# Designing a minibinder for a YCII-related protein from Melioribacter

A methionine on a target helix lies at the centre of this site, with a tyrosine and several acidic and polar side chains nearby. The target is a YCII-related domain-containing protein from Melioribacter, possibly just one domain of it, and the binder is a 93-residue helical miniprotein. Every structure and binding effect here comes from calculation, not experiment.

Target sequence: MSRFILLYIGDGKSGDPEKDSDNYNKYMEWLGKLNKILVSPANPLKDNTIVKSDRIIENVSVTGLSGYTIIEAANIKEAAEISKGCPFLDSGGVIEIAELIQMNR

Starting binder: NELSEEEKESKEVVEKVKELSKKLREIQKTKGSRKEVIRKQAEVMRDALKELEEKGLGGYRDLFIQLFLSYLYFMYPPLSPEEIEEIERILNQ

Computed backbone of the complex, before any changes:
């Protein structure tokens, strides 16, 4: 089993608060289904800030990163299949997945 | 094969998350101040945590708390220190 980060790109907001609320409830239920494979369940982020050598740009994101989840899976293909079930995708969001490299394997 | 104890436990947790999600959603749709809605949702969460302990599922406490906090951060503007303190007070009743 390896660990994979699921990076949520987008804020999960469609412009319809009722739809967004219902979709977040589905996301919560989806996380519940993952339960034992969750390494780090839900991690909302705020105050995204860009640091460059010559300046700091507050409240701006390069990717629209809004949060992340870390899961266990056998490989990236399985992690991607699990992620396809995530309701975040239904709100116009994108999930970027990468394997966390484990140096002592 | 019959479901293992671990598999039975996992399915019960899934059902409890669905119950919690439904209750939070019902309260979210009620008319009331932000303070009243959050208080009612925290009371539901407190009761859910107590139920986990009673059912021998206390190992899932952190999962449920993280699900709840993520929900609140998504649904509301950043929580004030006063709101966080009130939530913590209710969860510990």
């Amino acid at each position: 089993m390896s660990r994979f980060i699921l990076l949520y790109i987008g804020d999960g907001k469609s412009g319809d608060p009722e739809k967004d609320s219902d979709n977040y409830n589905k996301y919560m239920e989806w996380l519940g289904k993952l339960n034992k494979i969750l390494v780090s369940p839900a991690n909302p982020l705020k105050d995204n800030t860009i640091v460059k050598s010559d300046r700091i740009i507050e409240n701006v994101s390069v990717t629209g990163l809004s949060g992340y989840t870390i899961i266990e899976a056998a490989n990236i293909k399985e992690a991607a299949e699990i992620s396809k079930g995530c309701p975040f995708l239904d709100s116009g969001g994108v999930i970027e997945i990468a394997e966390l490299i484990q140096m002592n394997r | 094969n019959e479901l293992s104890e671990e598999e039975k436990e996992s399915k019960e947790v899934v059902e409890k998350v669905k119950e919690l999600s439904k209750k939070l959603r019902e309260i979210q749709k009620t008319k009331g101040s932000r303070k009243e809605v959050i208080r009612k949702q925290a009371e539901v969460m407190r009761d859910a945590l107590k139920e986990l302990e009673e059912k021998g599922l206390g190992g899932y406490r952190d999962l449920f708390i993280q699900l709840f906090l993520s929900y609140l951060y998504f649904m509301y503007p950043p929580l004030s220190p006063e709101e966080i303190e009130e939530i913590e007070r209710i969860l510990n009743q």

The binder's helices 1 and 3 meet around that methionine, the target's M28. Each mutant is made from, and compared with, the best design so far, called the incumbent. Changes are always in the binder.

## The two contact helices

The binder's K29, in helix 1, forms a salt bridge with the target's E18. Is the K29E mutant a weaker or stronger partner?

Prediction: Weaker, it appears. The glutamate finds no lasting contact, although the binder's S70 now rests on the target's P44. Reversing the charge beside an acidic residue probably forfeits a useful attraction. The starting design remains the incumbent.

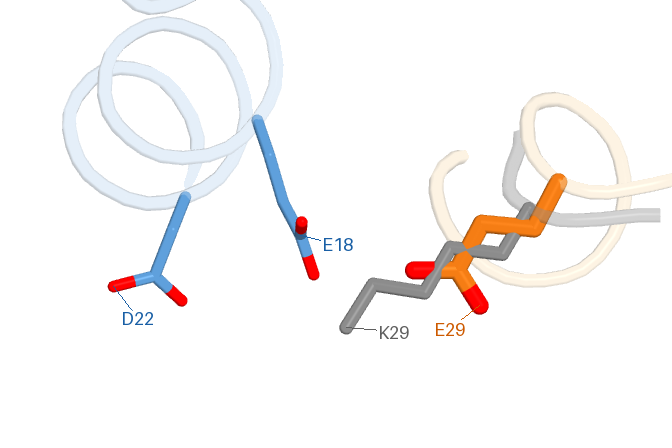
K29E near the target's E18 and D22, with the old side chain in gray, the new one in orange and target residues in blue. Each close-up shows one of several predicted models, with close polar atoms joined by dashes; the text counts only contacts that most of the models share.

The binder's M75, in helix 3, leans on the target's S21. Could M75Y give a tighter hold?

Prediction: No, a far looser hold, and the complex cannot be modelled reliably. A long, rigid ring tipped with a hydroxyl may not fit where flexible methionine does. The change is dropped.

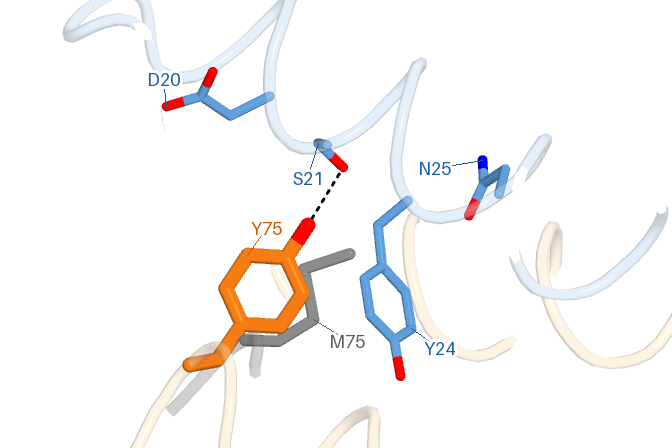
M75Y with the target's D20, S21, Y24 and N25.

In binder helix 1, V17 sits against the target's M28 and G32, while S21 hydrogen-bonds to the target's N25 and E29. Is binding enhanced by V17P together with S21T?

Prediction: No, greatly diminished, with no dependable bound arrangement. Proline tends to break a helix and threonine adds a branch at a close contact, so either could be responsible. Neither is kept.

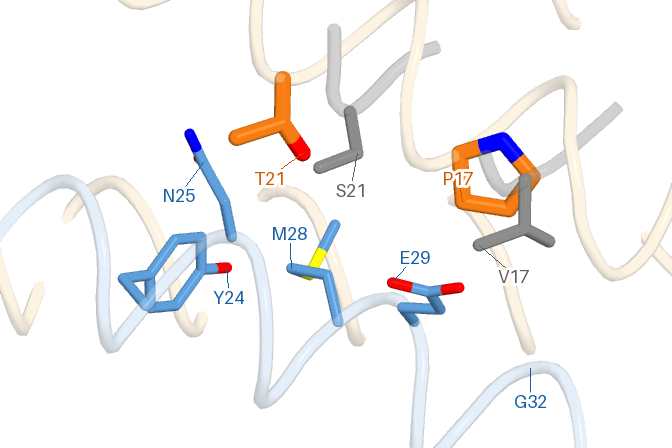
V17P and S21T with the target's Y24, N25, M28, E29 and G32.

The binder's R25, in helix 1, grazes the target's D22 and N25, and its Y60, in helix 3, hydrogen-bonds to the target's K36. Is R25T with Y60W expected to strengthen or weaken binding?

Prediction: To weaken it severely, leaving the binder's placement uncertain. The pair removes both a positive charge near acidic residues and a bonding hydroxyl, and their effects cannot be separated. The incumbent stands.

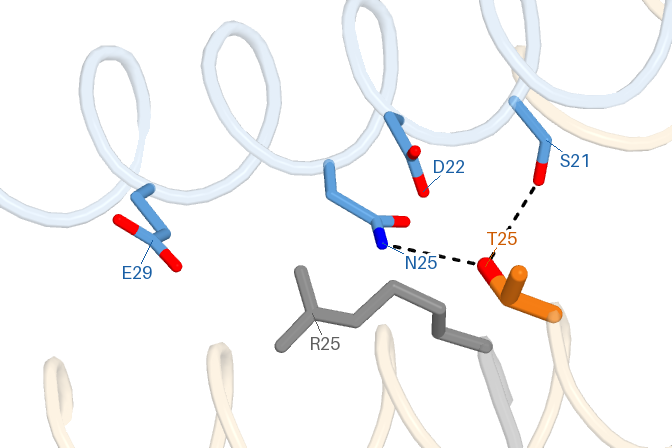
R25T with the target's S21, D22, N25 and E29.

## Helix 2 and the loop-facing edge

The binder's Q41, in helix 2, makes no regular contact with the target. Suppose it is swapped to give Q41K. Would that be an upgrade?

Prediction: Yes, an upgrade. The lysine also stays clear of the target, but the binder's R25 gains a salt bridge to the target's E29. The benefit is presumably indirect, perhaps from extra positive charge or a small shift in the helices. This mutant becomes the incumbent.

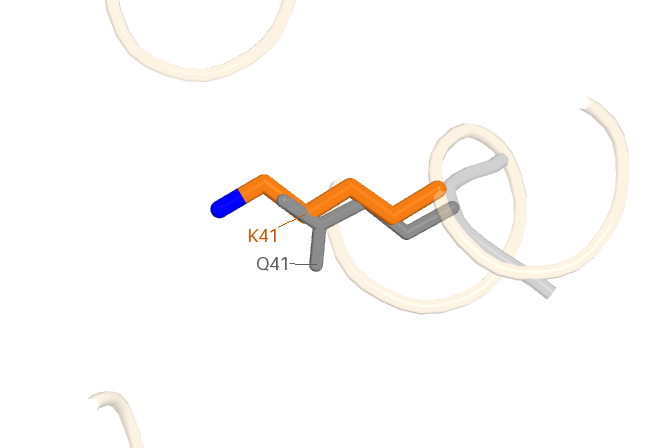
Q41K, with no target residue near enough to be drawn.

The binder's L63, in helix 3, now nestles against the target's loop residues N35 and P41. After L63I, does binding go down?

Prediction: Yes, it goes down. Isoleucine keeps hold of neither residue. It is as large as leucine but branches nearer the backbone, which likely puts its bulk in the wrong place to reach the loop. Leucine stays.

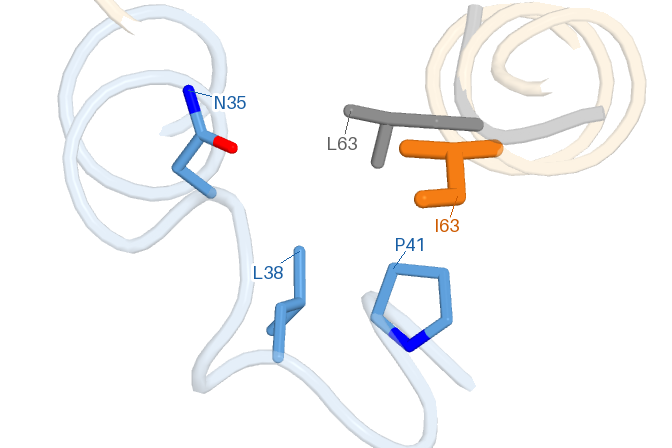
L63I with the target's N35, L38 and P41.

## Opposite the target's N25 and E29

The binder's S21 hydrogen-bonds to the target's N25 and E29 and lies snugly against the latter. Does S21D make a weaker or stronger partner?

Prediction: Much weaker, it appears. Aspartate still touches N25 but loses the hydrogen bonds and brings a negative charge close to E29. The binder's V17, L24 and R25 lose contacts too, although its Y71 gains a hydrogen bond to the target's S21. Repulsion plausibly disturbs this whole stretch of helix 1, and the change is discarded.

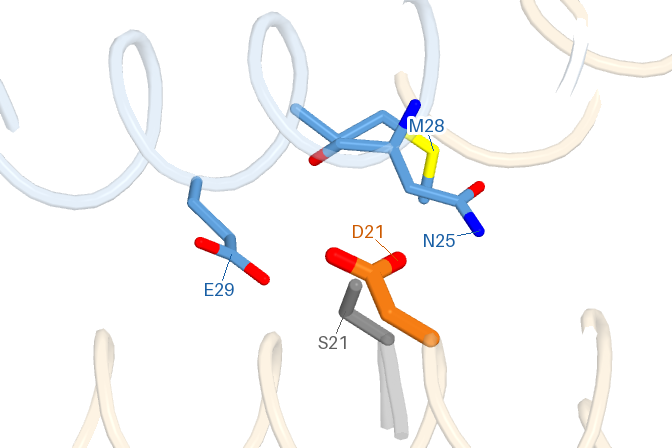
S21D with the target's N25, M28 and E29.

In the incumbent, the binder's R25 forms salt bridges with the target's D22 and E29, hydrogen-bonds to the D22 backbone and touches N25. Could R25H tighten the hold?

Prediction: No, the hold loosens. Histidine merely rests on D22. Nearby bonds rearrange, and the binder's V17 and L24 lose contact with the target's G32 and M28, respectively. A shorter, mostly neutral side chain probably cannot span the acidic residues. Arginine is retained.

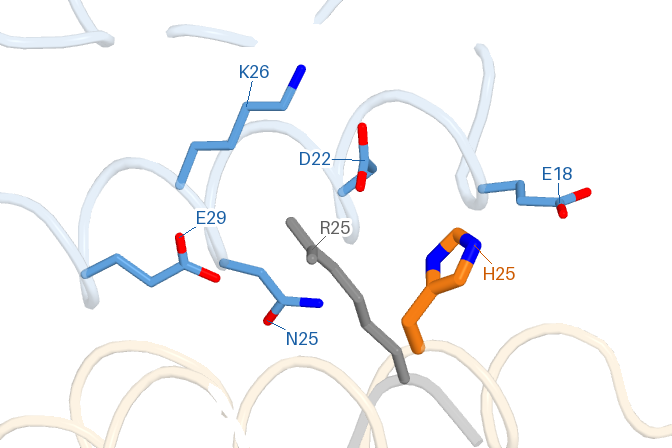
R25H with the target's E18, D22, N25, K26 and E29.

Is binding enhanced by R25K, which keeps a positive charge between those same target residues, D22 and E29?

Prediction: No, diminished. Lysine bridges only to D22, and the binder's S21 loses its hydrogen bonds to the target's N25. Charge alone seems insufficient, as arginine's broad tip can engage more partners at once. The incumbent is unchanged.

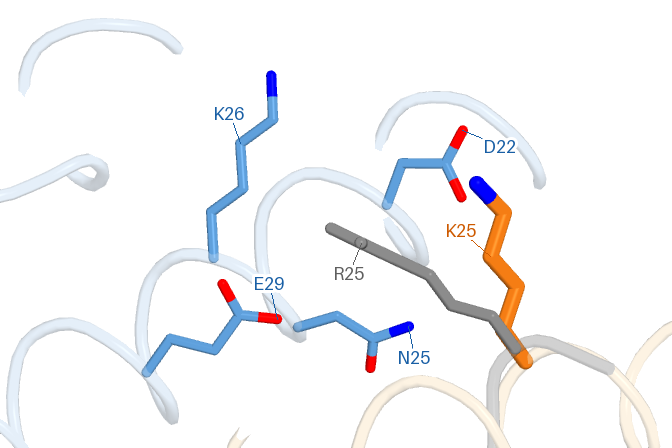
R25K with the target's D22, N25, K26 and E29.

## Around the target's Y24, M28 and P44

The binder's F74, in helix 3, lies against the target's G12, K13, D20 and Y24, with a backbone hydrogen bond to K13. Should F74W strengthen or weaken binding?

Prediction: Neither; it stays about the same. Tryptophan preserves the hydrogen bond and the packing with K13 and Y24, but gives up G12 and D20. Either ring seems able to cover the important surface. Phenylalanine remains.

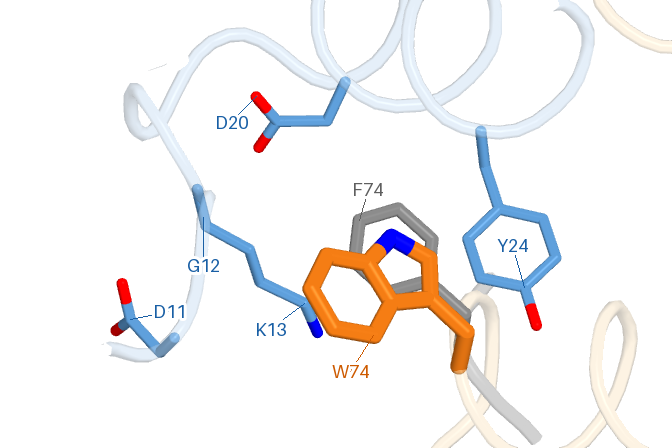
F74W with the target's D11, G12, K13, D20 and Y24.

Suppose the binder's M75, which rests on the target's S21, is changed by M75F. Would that be an upgrade?

Prediction: No, more of a wash, so it is not adopted. Phenylalanine touches the target's Y24 as well as S21, while the binder's R25 loses its bridge to the target's E29. A ring is tolerated here, which suggests that tyrosine's trouble lies in its added hydroxyl.

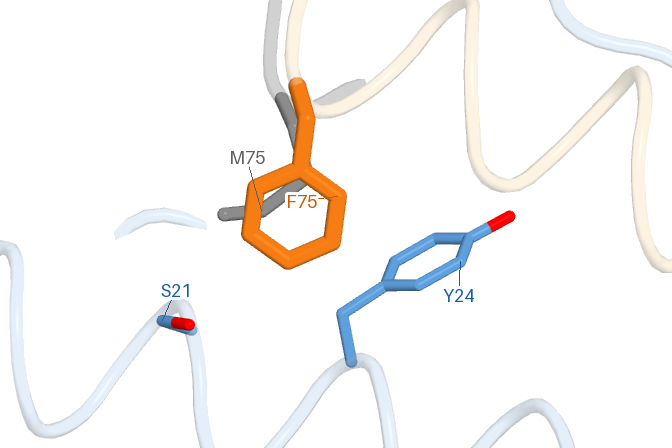
M75F with the target's S21 and Y24.

The binder's L24, in helix 1, presses against the target's M28. After L24M, does binding fall?

Prediction: Yes, steeply. The new methionine leaves M28 and only brushes the target's N25. Other contacts shift, with the binder's V17 parting from the target's G32 and its R25 from N25. Leucine's compact fork probably seats the helix better than a flexible chain, and it stays.

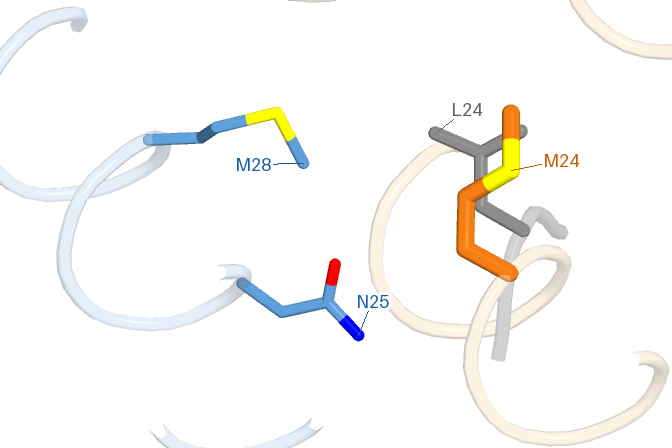
L24M with the target's N25 and M28.

The binder's Y73, in helix 3, only skims the target's P44 in the incumbent. Is Y73R a weaker or stronger partner?

Prediction: Far weaker, it appears, and no convincing complex emerges. So light a contact does not explain the size of the loss. The ring may also support the binder's own fold. The change is rejected.

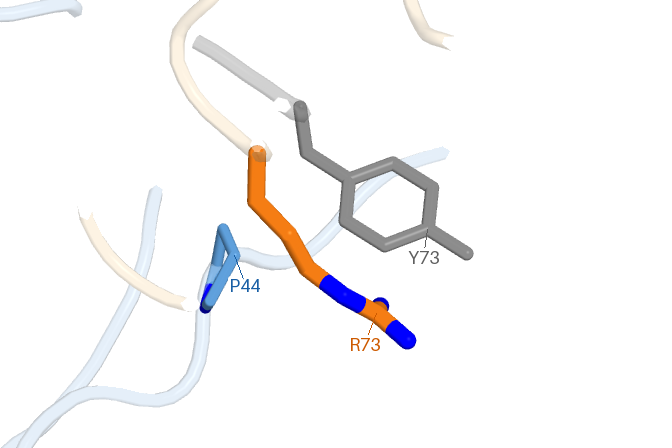
Y73R with the target's P44.

## Along the target helix, from S21 to K33

In binder helix 1, L20 touches the target's M28, and S21 bonds to the target's N25 and E29. Could L20I with S21R give a tighter hold?

Prediction: No, a much looser one, with no trustworthy fit. Arginine may be too large for serine's place, or isoleucine may meet M28 poorly. The pair does not reveal which, and both are dropped.

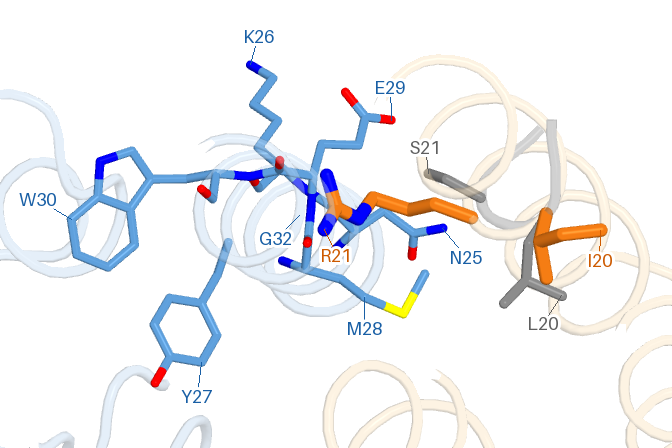
L20I and S21R, laid onto the earlier design's pose, with the target's N25, M28, E29, G32 and neighbouring residues.

In binder helix 3, Y60 now makes only glancing contact with the target's N35 and K36, while Y71 lies against the target's Y24. Is binding enhanced by Y60L with Y71H?

Prediction: No, sharply diminished, and the binding position is unresolved. Both changes shrink a large aromatic side chain, possibly costing packing, but neither is tested alone. The incumbent holds.

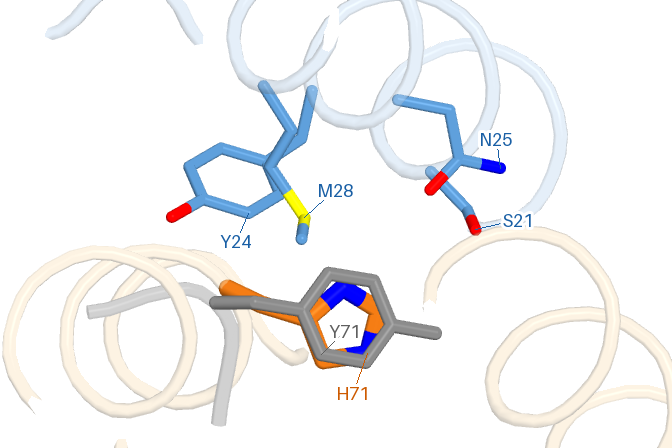
Y71H with the target's S21, Y24, N25 and M28.

The binder's M45, in helix 2, has no consistent target contact, and its M75 leans on the target's S21. Is M45Q with M75H expected to strengthen or weaken binding?

Prediction: To strengthen it. Glutamine stays away from the target and histidine only just reaches S21, so the contacts do not explain the gain, and neither change can claim it alone. Both enter the incumbent, alongside Q41K.

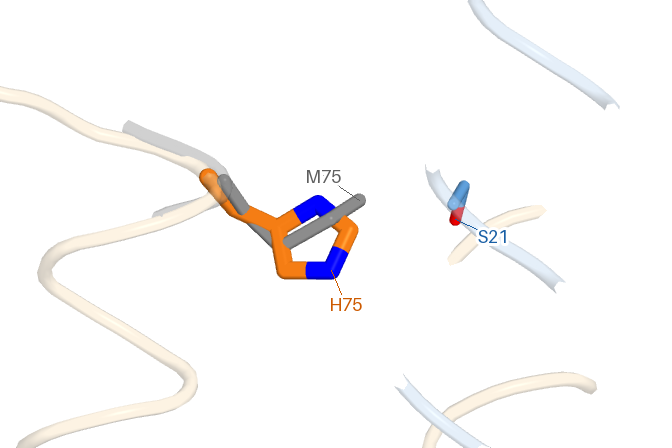
M75H with the target's S21.

The binder's V14, in helix 1, sits against the target's K33. Suppose V14A is swapped in. Would that be an upgrade?

Prediction: Yes, an upgrade. Alanine still touches K33. The binder's S10 adds a backbone hydrogen bond to the target's N35, its V13 reaches N35 too, and its Y71 meets the target's M28. A smaller, helix-friendly residue probably lets the surfaces settle closer. The change is kept.

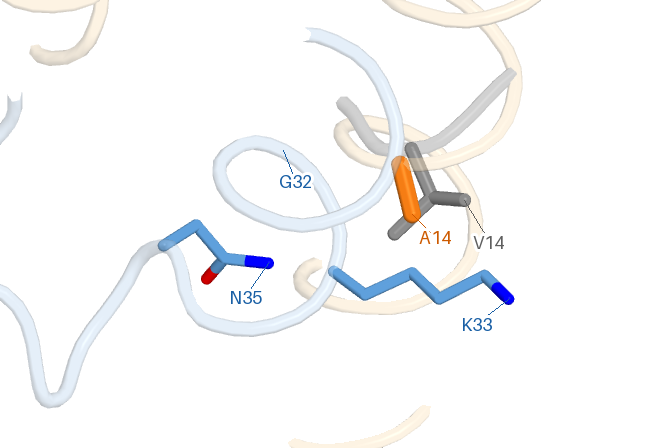
V14A with the target's G32, K33 and N35.

## What this target wants

The best design carries V14A, Q41K, M45Q and M75H. It is predicted to bind far better than the starting design, with a confidently modelled interface.

Final binder: NELSEEEKESKEVAEKVKELSKKLREIQKTKGSRKEVIRKKAEVQRDALKELEEKGLGGYRDLFIQLFLSYLYFHYPPLSPEEIEEIERILNQ

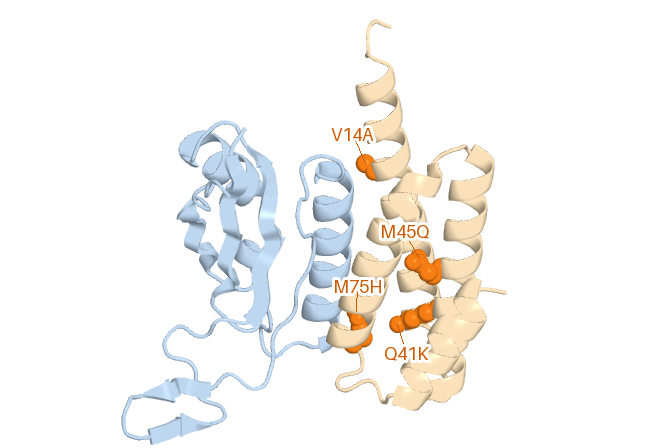
The final complex, with the target in pale blue, the binder in pale orange and the changed side chains as orange spheres.

The predictions favor a nonpolar cradle for the target's M28, built from the binder's V17, L20, L24, L67 and Y71, with leucine preferred to methionine at 24. Beside it, they favor a small hydrogen-bonding serine at binder position 21 and arginine at 25, which together engage the target's D22, N25 and E29. Alanine is preferred to valine at binder position 14, opposite the target's K33.

On binder helix 3, the models favor leucine at 63 against the target's N35 and P41, tyrosine at 73 by its P44, and phenylalanine or tryptophan at 74 against its K13 and Y24. The binder's H75 ends up hydrogen-bonded to the target's S21 and touching its Y24, though it is tested only together with M45Q. Away from the interface, lysine is favored at binder position 41.

The predictions argue against acidic residues at binder positions 21 and 29, which face target glutamates, and against tyrosine at 75 or arginine at 73. They also discourage several swaps that look conservative, namely L24M, R25K and L63I, which suggests that this site depends on a side chain's exact shape and reach as well as its charge or greasiness.